Side-chain variants of a minibinder against a Rieske domain-containing protein

The target is a Rieske domain-containing protein from Pseudomonadota.

Target sequence: MYPKNAWYVACTPDELQDKPLGRQICGEHMVFYRAHEGRVAAVENFCPHRGAPLSLGYVENGNLVCGYHGLVMGCDGKTVEMPGQRVRGFPCNKTFAAVERYGFIWVWPATRPWPTRR

Starting binder sequence: SPYEFLRAALRKKGAKDPDEVQRKFKEVLKEAESQDEVFAGLVLLLKEAGFTDKEIAKLLQDEVFTARLVELFEAQ

Predicted starting complex, target first:
């Protein structure tokens, strides 16, 4: 098992444009996308409604939209909207720290913040 | 050698002067105070050795390569 308390490259910036990108890193199924102002976001690649991969959806107004029934998820992993339903009761998706640095998009697979200085 | 993962990548690329790349990377490891400083230094060295951005991304997406890199940093 590889360490989750490490930065891994998820993709290059040009691979992450207007569409979500699915990756599996350290056994975590992740979806990467560009939220508001092009900020990189990473959440669990699993729609809390029916389990469809969120990577097969699209980005609208800085939110991730599931392609199956239109569930809208914010970058904090919370459901913002579900057409025809109340959003109360949908579990929050796991989120991952993701940054664009040194010409790459990096992800921290653990739920903790990235390590500080030694 | 704990640097075999790096040397294997340099050989596969046909990179110029792999001994010098390893030497410079040892200096990066000694001076880095965080993982992101190690990655910044390594990215620069790989670019100087002729790797493209896509080749660098492929190396750093590899879980084995990344684990070895982090092990070296943590051992400093």
């Amino acid at each position: 098992m590889y360490p989750k308390n490490a930065w891994y490259v998820a993709c290059t910036p040009d691979e992450l444009q207007d569409k979500p990108l699915g990756r599996q890193i350290c056994g975590e199924h992740m979806v990467f996308y560009r939220a508001h102002e092009g900020r990189v976001a990473a959440v669990e690649n699993f729609c809390p409604h029916r389990g469809a991969p969120l990577s097969l959806g699209y980005v609208e107004n800085g939110n991730l939209v599931c392609g199956y029934h239109g569930l809208v998820m914010g970058c904090d992993g919370k459901t913002v909207e579900m057409p025809g339903q109340r959003v109360r009761g949908f579990p929050c998706n796991k989120t991952f720290a993701a940054v664009e640095r040194y010409g790459f998009i990096w992800v921290w697979p653990a739920t903790r913040p990235w390590p500080t200085r030694r | 050698s704990p640097y075999e993962f790096l040397r294997a990548a340099l050989r596969k690329k046909g990179a110029k002067d792999p001994d010098e790349v390893q030497r410079k990377f040892k200096e990066v490891l000694k001076e880095a105070e965080s993982q992101d400083e190690v990655f910044a230094g390594l990215v620069l060295l790989l670019k100087e050795a002729g790797f493209t951005d896509k080749e660098i991304a492929k190396l750093l997406q590899d879980e084995v390569f990344t684990a070895r890199l982090v092990e070296l940093f943590e051992a400093q």

All structures and outcomes described here are computational predictions, and none has been tested experimentally.

The first design introduces D36L into helix 3 of the starting binder, where the aspartate forms a salt bridge with target R101 and a hydrogen bond with target Y102. The mutation likely favors complex formation. Leucine gives up both polar interactions and lies against target W7 and W106, while the salt bridge from binder E33 to target R117 also disappears. Covering the tryptophans with a nonpolar side chain appears to be worth more than these charge pairs. The design becomes the template, the best variant so far, on which further mutations are made.

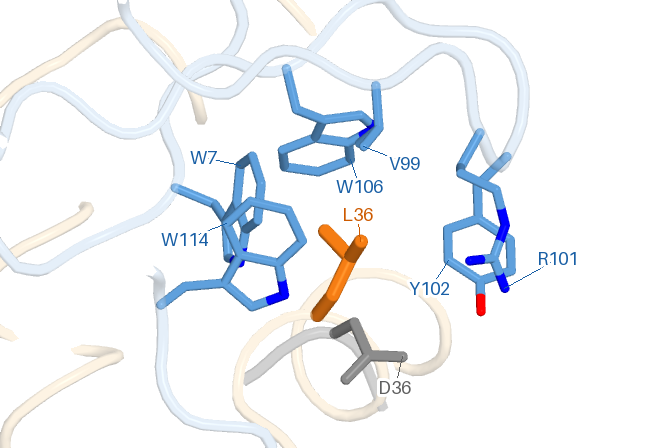
D36L among target W7, R101, Y102 and W106, with the old side chain in gray, the new one in orange and target residues in blue. Dashes in these pictures mark polar contacts in a single prediction; the discussion ignores those that don't recur across predictions.

L36F replaces the leucine that rests on target W7 and W106 with an aromatic residue. Carrying it, the binder is predicted to attach less firmly than the template. Phenylalanine retains the tryptophans and reaches target V99, R101 and Y102, but binder Q35 loses its hydrogen bond to the backbone of target N5. Binder L60 also trades target W106 for F104 and loses its backbone hydrogen bond with target V9. The ring may fit only by displacing the surrounding interface, and leucine is retained.

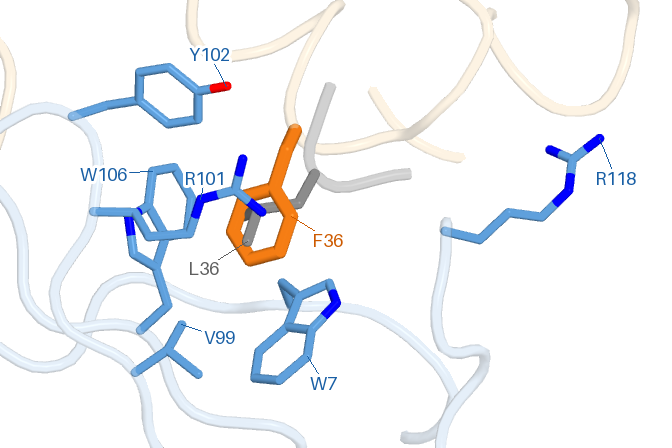
L36F with target W7, V99, R101, Y102 and W106.

A67Y+F73R alters helix 5, where the alanine contacts target P3 and the phenylalanine target R117. Against the template, the computed outcome is flat for binding. Y67 spans target Y2 and P3, R73 finds no stable partner, and binder Q35 loses its hydrogen bond to target N5. The mutations may each matter little or may offset one another, and neither is carried forward.

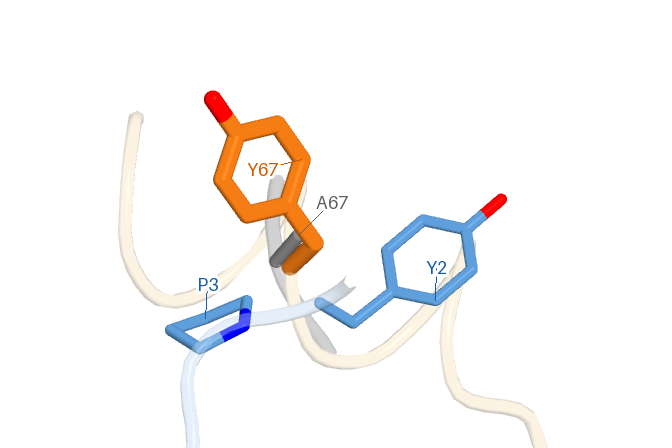
A67Y beside target Y2 and P3.

A40W enlarges a helix 3 alanine that sits against target Y102. Should it be adopted, the target is expected to be held more weakly. Tryptophan meets the same tyrosine and gains no other partner, so the contacts do not explain the decline, although so large a ring may be hard to accommodate here. The template keeps its alanine.

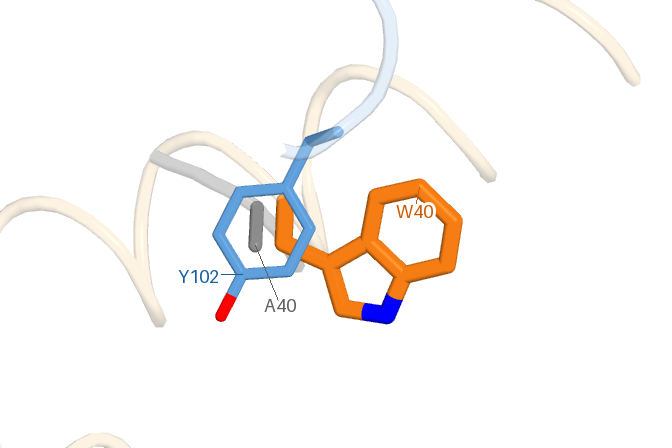
A40W beside target Y102.

In helix 4, A57L changes an alanine in contact with target F104. The mutation likely disfavors complex formation and is set aside. Leucine touches target T12 as well as F104, but binder L60 shifts from target W106 to F104 and loses its backbone hydrogen bond with target V9. The resemblance to L36F suggests that added bulk moves helix 4 out of register with the target strand containing V9.

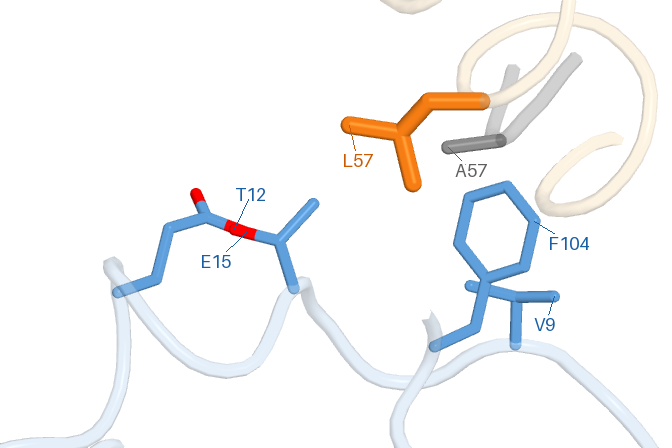
A57L with target V9, T12, E15 and F104.

L36V shortens the side chain that covers target W7 and W106. With this mutation, the binder is predicted to attach far less firmly. Valine still touches both tryptophans and adds target Y102, yet binder Q35 loses its hydrogen bond to target N5, binder F39 leaves target W7, and binder I56 leaves target F104. A short, β-branched residue perhaps reaches the aromatic surface only if the whole binder sits differently. Leucine stays.

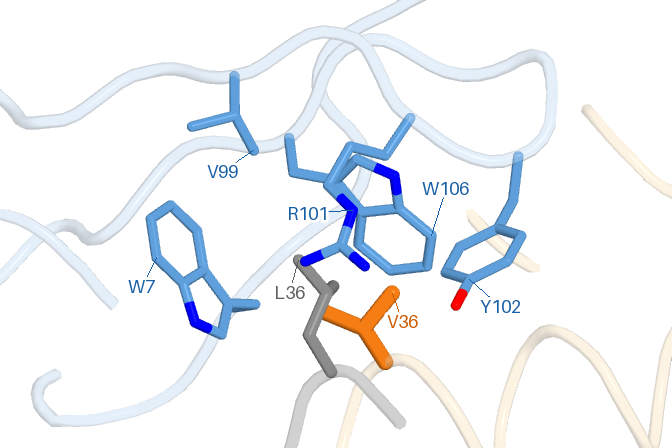
L36V with target W7, Y102 and W106.

A67E places a negative charge in helix 5, at the alanine that touches target P3. The computed effect on binding, relative to the template, is neutral. Glutamate maintains the proline contact, presumably through its methylene groups while the carboxylate remains solvated. The position seems tolerant, and the template is unchanged.

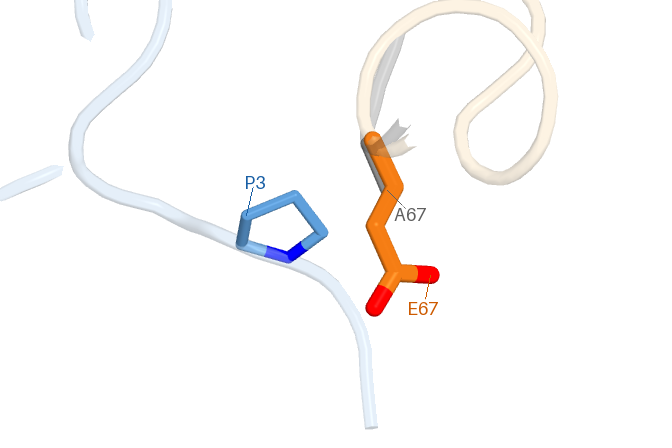
A67E beside target P3.

E63F replaces a helix 5 glutamate that lies against target Y2, Y8 and C26 and hydrogen-bonds to the C26 backbone. Were it adopted, the modelled hold on the target would be weaker. Phenylalanine keeps the tyrosines and exchanges target C26 for I25, but its ring cannot supply the hydrogen bond. Binder F39 also parts from target W7, and the backbone bond between binder L60 and target V9 is lost. The glutamate probably helps to position the binder, and it is retained.

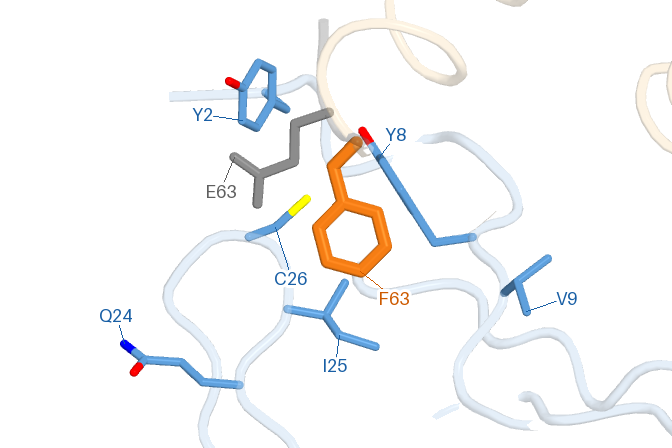
E63F with target Y2, Y8, I25 and C26.

T66V, also in helix 5, substitutes a methyl group for the hydroxyl of a threonine resting on target Y8. This mutation likely promotes complex formation. Valine keeps the tyrosine contact, while binder V43 now reaches target W106 and binder D53 meets target F104. Because the two side chains are nearly the same shape, the gain plausibly comes from a less polar surface against the ring, with slightly closer seating elsewhere. The template is now D36L+T66V.

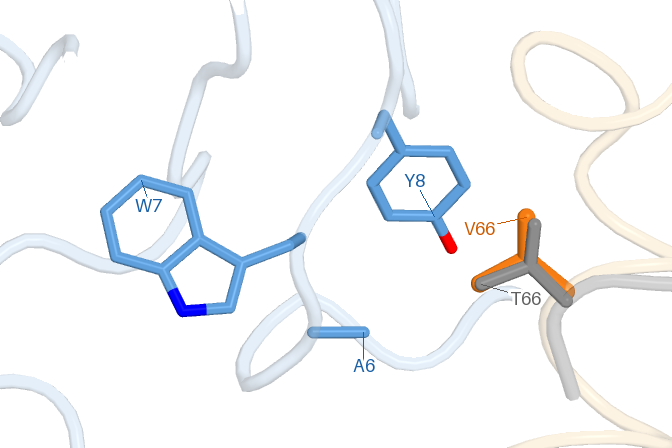
T66V with target A6, W7 and Y8.

L36Y+A57L changes both the leucine that now contacts target W7, Y102 and W106 and the alanine beside target F104. Carrying the pair, the binder is expected to attach far less firmly. It can no longer be placed reliably on the target, so no new contacts can be described. A57L and an aromatic residue at position 36 are each unfavorable in earlier designs, which suggests crowding at both sites, although their shares cannot be separated. Both mutations are discarded.

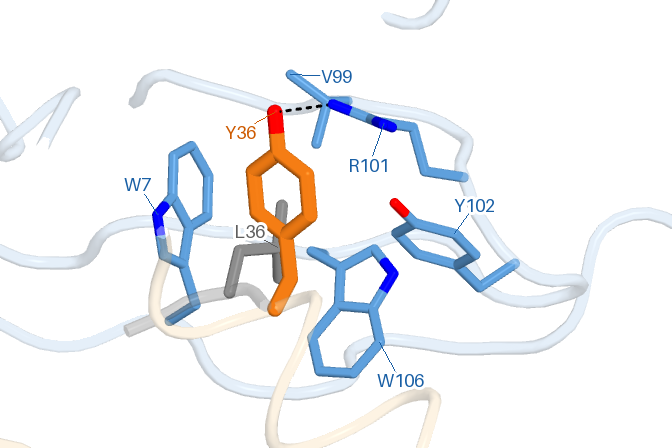
L36Y with target W7, R101, Y102 and W106.

A40G+L60F removes the methyl group facing target Y102 and enlarges the helix 4 leucine that contacts target V9 and W106 and shares a backbone hydrogen bond with V9. Compared with the template, the computed outcome is positive for binding. G40 only grazes the tyrosine, F60 preserves the leucine's interactions, and the hydrogen bond from binder Q61 moves from the backbone of target A10 to that of V9. The ring may fill the space beside the tryptophan more completely, or glycine may allow a closer approach, but neither mutation is tested alone. Both enter the template, which becomes D36L+A40G+L60F+T66V.

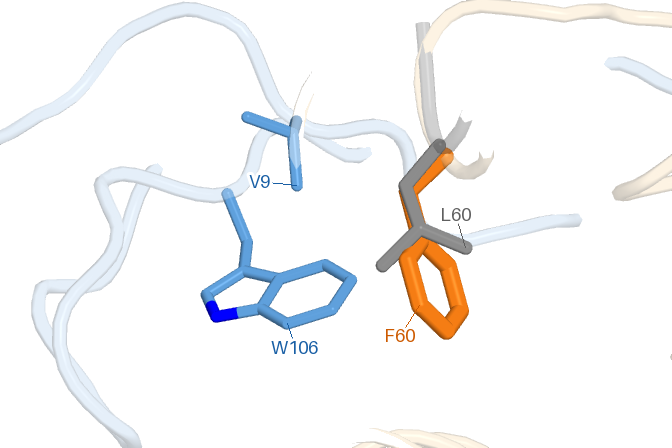
L60F with target V9 and W106.

F39W+Q76Y modifies the helix 3 phenylalanine lying on target W7 and W106, together with the binder's terminal glutamine, which has no lasting target contact. Should the pair be adopted, the target is predicted to be held about as tightly. W39 keeps both tryptophan contacts and hydrogen-bonds to the backbone of target W7, Y76 brushes target R118, and binder Q61 regains its bond to target A10. The added hydrogen bonds may merely repay the cost of displacing water, and the pair is not kept.

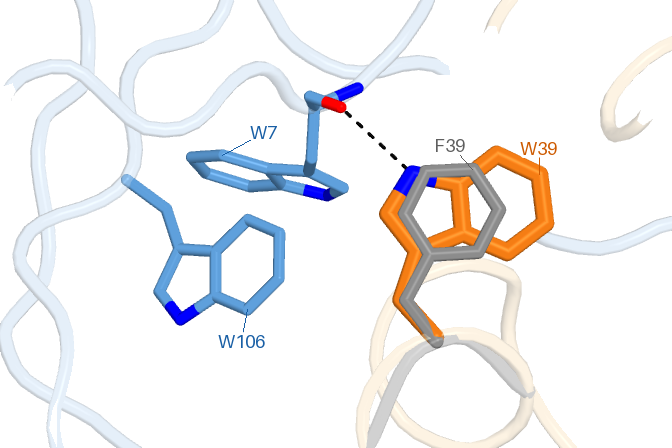
F39W with target W7 and W106.

V70R lengthens a helix 5 residue that makes only glancing contact with target N5 and A6. It likely leaves complex formation essentially unaffected. Arginine lies along target P3 and N5, but restraining such a flexible side chain may cost as much as this contact provides. The template retains valine.

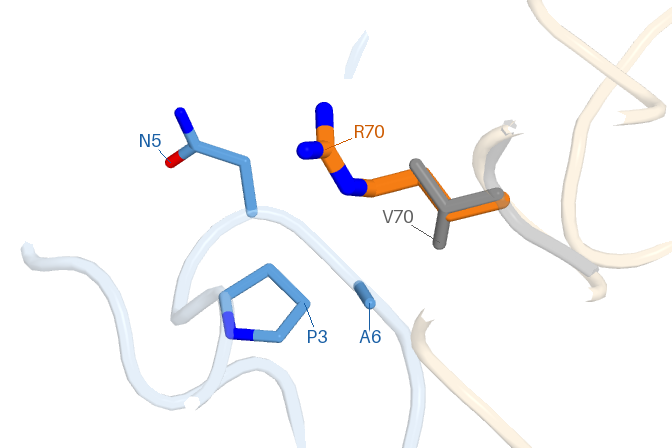
V70R with target P3, N5 and A6.

K30R exchanges one basic residue for another in helix 2, where the lysine has no persistent contact with the target. With arginine there, the binder is expected to attach with similar firmness. The new side chain also lacks a stable partner, consistent with a position outside the interface, and the mutation is not taken up.

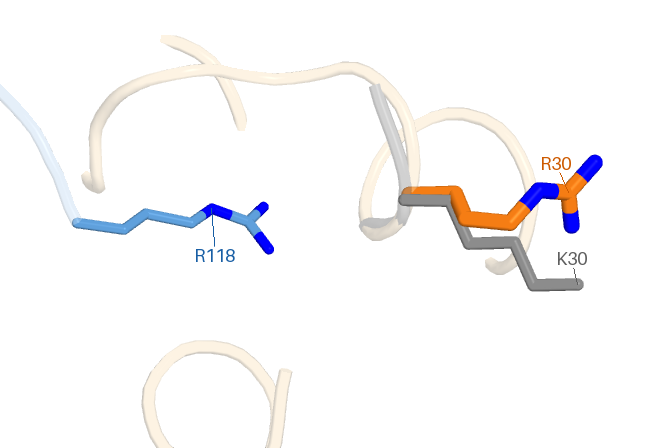
K30R shown with target R118.

F73W enlarges a helix 5 phenylalanine that, in the current template, does not engage the target consistently. The computed comparison with the template shows about the same binding. Tryptophan reaches target R118, but a contact with the end of the chain, which is probably mobile, seems to add little. The template is unchanged.

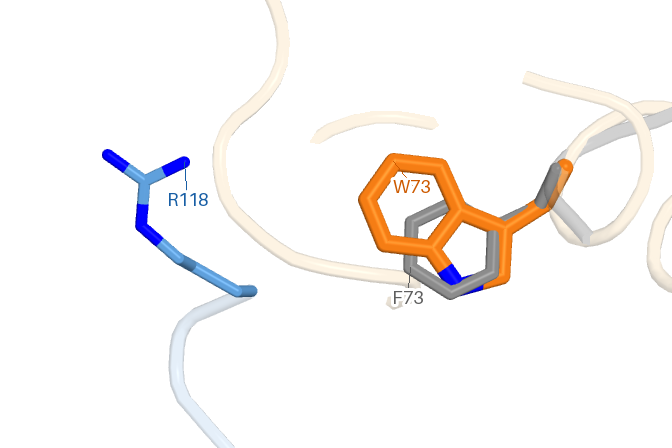
F73W beside target R118.

L36M puts an unbranched side chain in place of the leucine against target W7, Y102 and W106. If it were adopted, the predicted hold on the target would be about equally tight. Methionine keeps these partners and extends to target R101. Its similar volume and its flexibility probably let it cover the aromatic surface without the rearrangements seen with valine or phenylalanine. Leucine remains in the template.

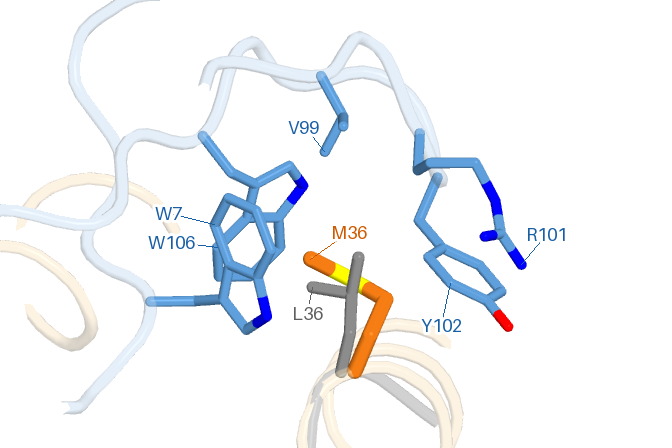
L36M with target W7, R101, Y102 and W106.

F73Y adds a hydroxyl to the helix 5 phenylalanine that lacks a stable target partner. The mutation likely makes little difference to complex formation and is not retained. Tyrosine only skims target R117, which supports the view that binder position 73 is peripheral.

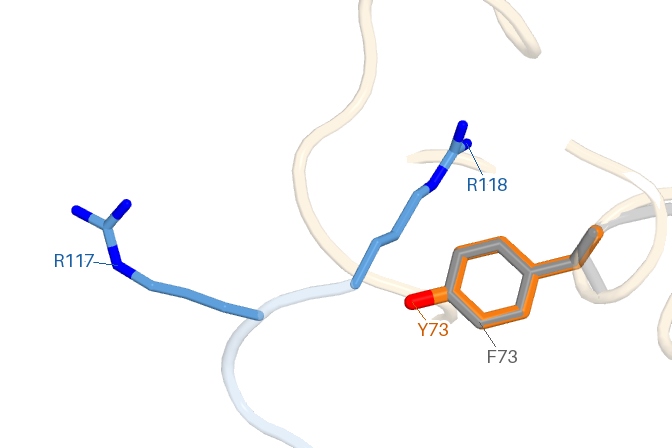
F73Y with target R117 and R118.

The best design overall is D36L+A40G+L60F+T66V. Its predicted binding is far better than that of the starting binder, and its interface is modelled with confidence.

Final binder sequence: SPYEFLRAALRKKGAKDPDEVQRKFKEVLKEAESQLEVFGGLVLLLKEAGFTDKEIAKLFQDEVFVARLVELFEAQ

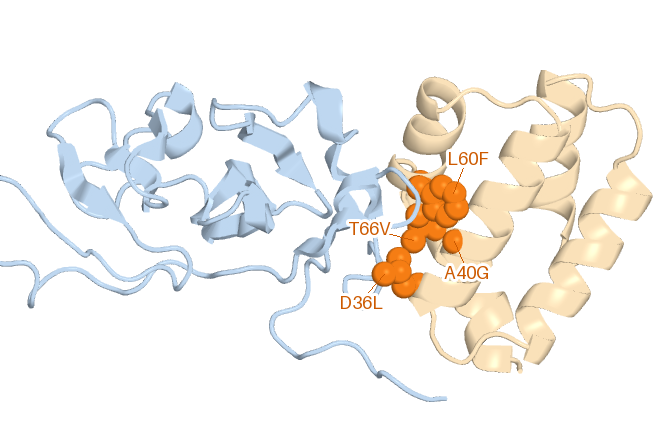
The whole final complex, with the target in pale blue, the binder in pale orange and the side chains that differ from the start as orange spheres.

Taken together, the predictions favor a binder that covers the target's aromatic surface of W7, Y8, Y102, F104 and W106 with closely fitted nonpolar side chains. Binder position 36 prefers a medium-sized hydrophobic residue, leucine or methionine, even though aspartate can pair with target R101. Position 66 prefers valine to threonine against target Y8. Position 39 accepts phenylalanine or tryptophan on target W7 and W106, and phenylalanine at position 60 is favored in combination with glycine at position 40. Binder V43, D53, I56 and A57 complete the packing around target F104.

Hydrogen bonds to the target backbone appear to hold this surface in register, linking binder Q35 to target N5 and W7, and binder Q61 and the backbone of F60 to target V9. At binder position 63, glutamate is preferred to phenylalanine beside target Y2, Y8 and C26, although its hydrogen bond is not seen in the final complex. The predictions argue against bulky residues at binder positions 40 and 57, and against valine or an aromatic ring at position 36, where extra local contacts come with losses elsewhere. The substitutions examined at binder positions 30, 67, 70, 73 and 76 are tolerated but offer no predicted gain.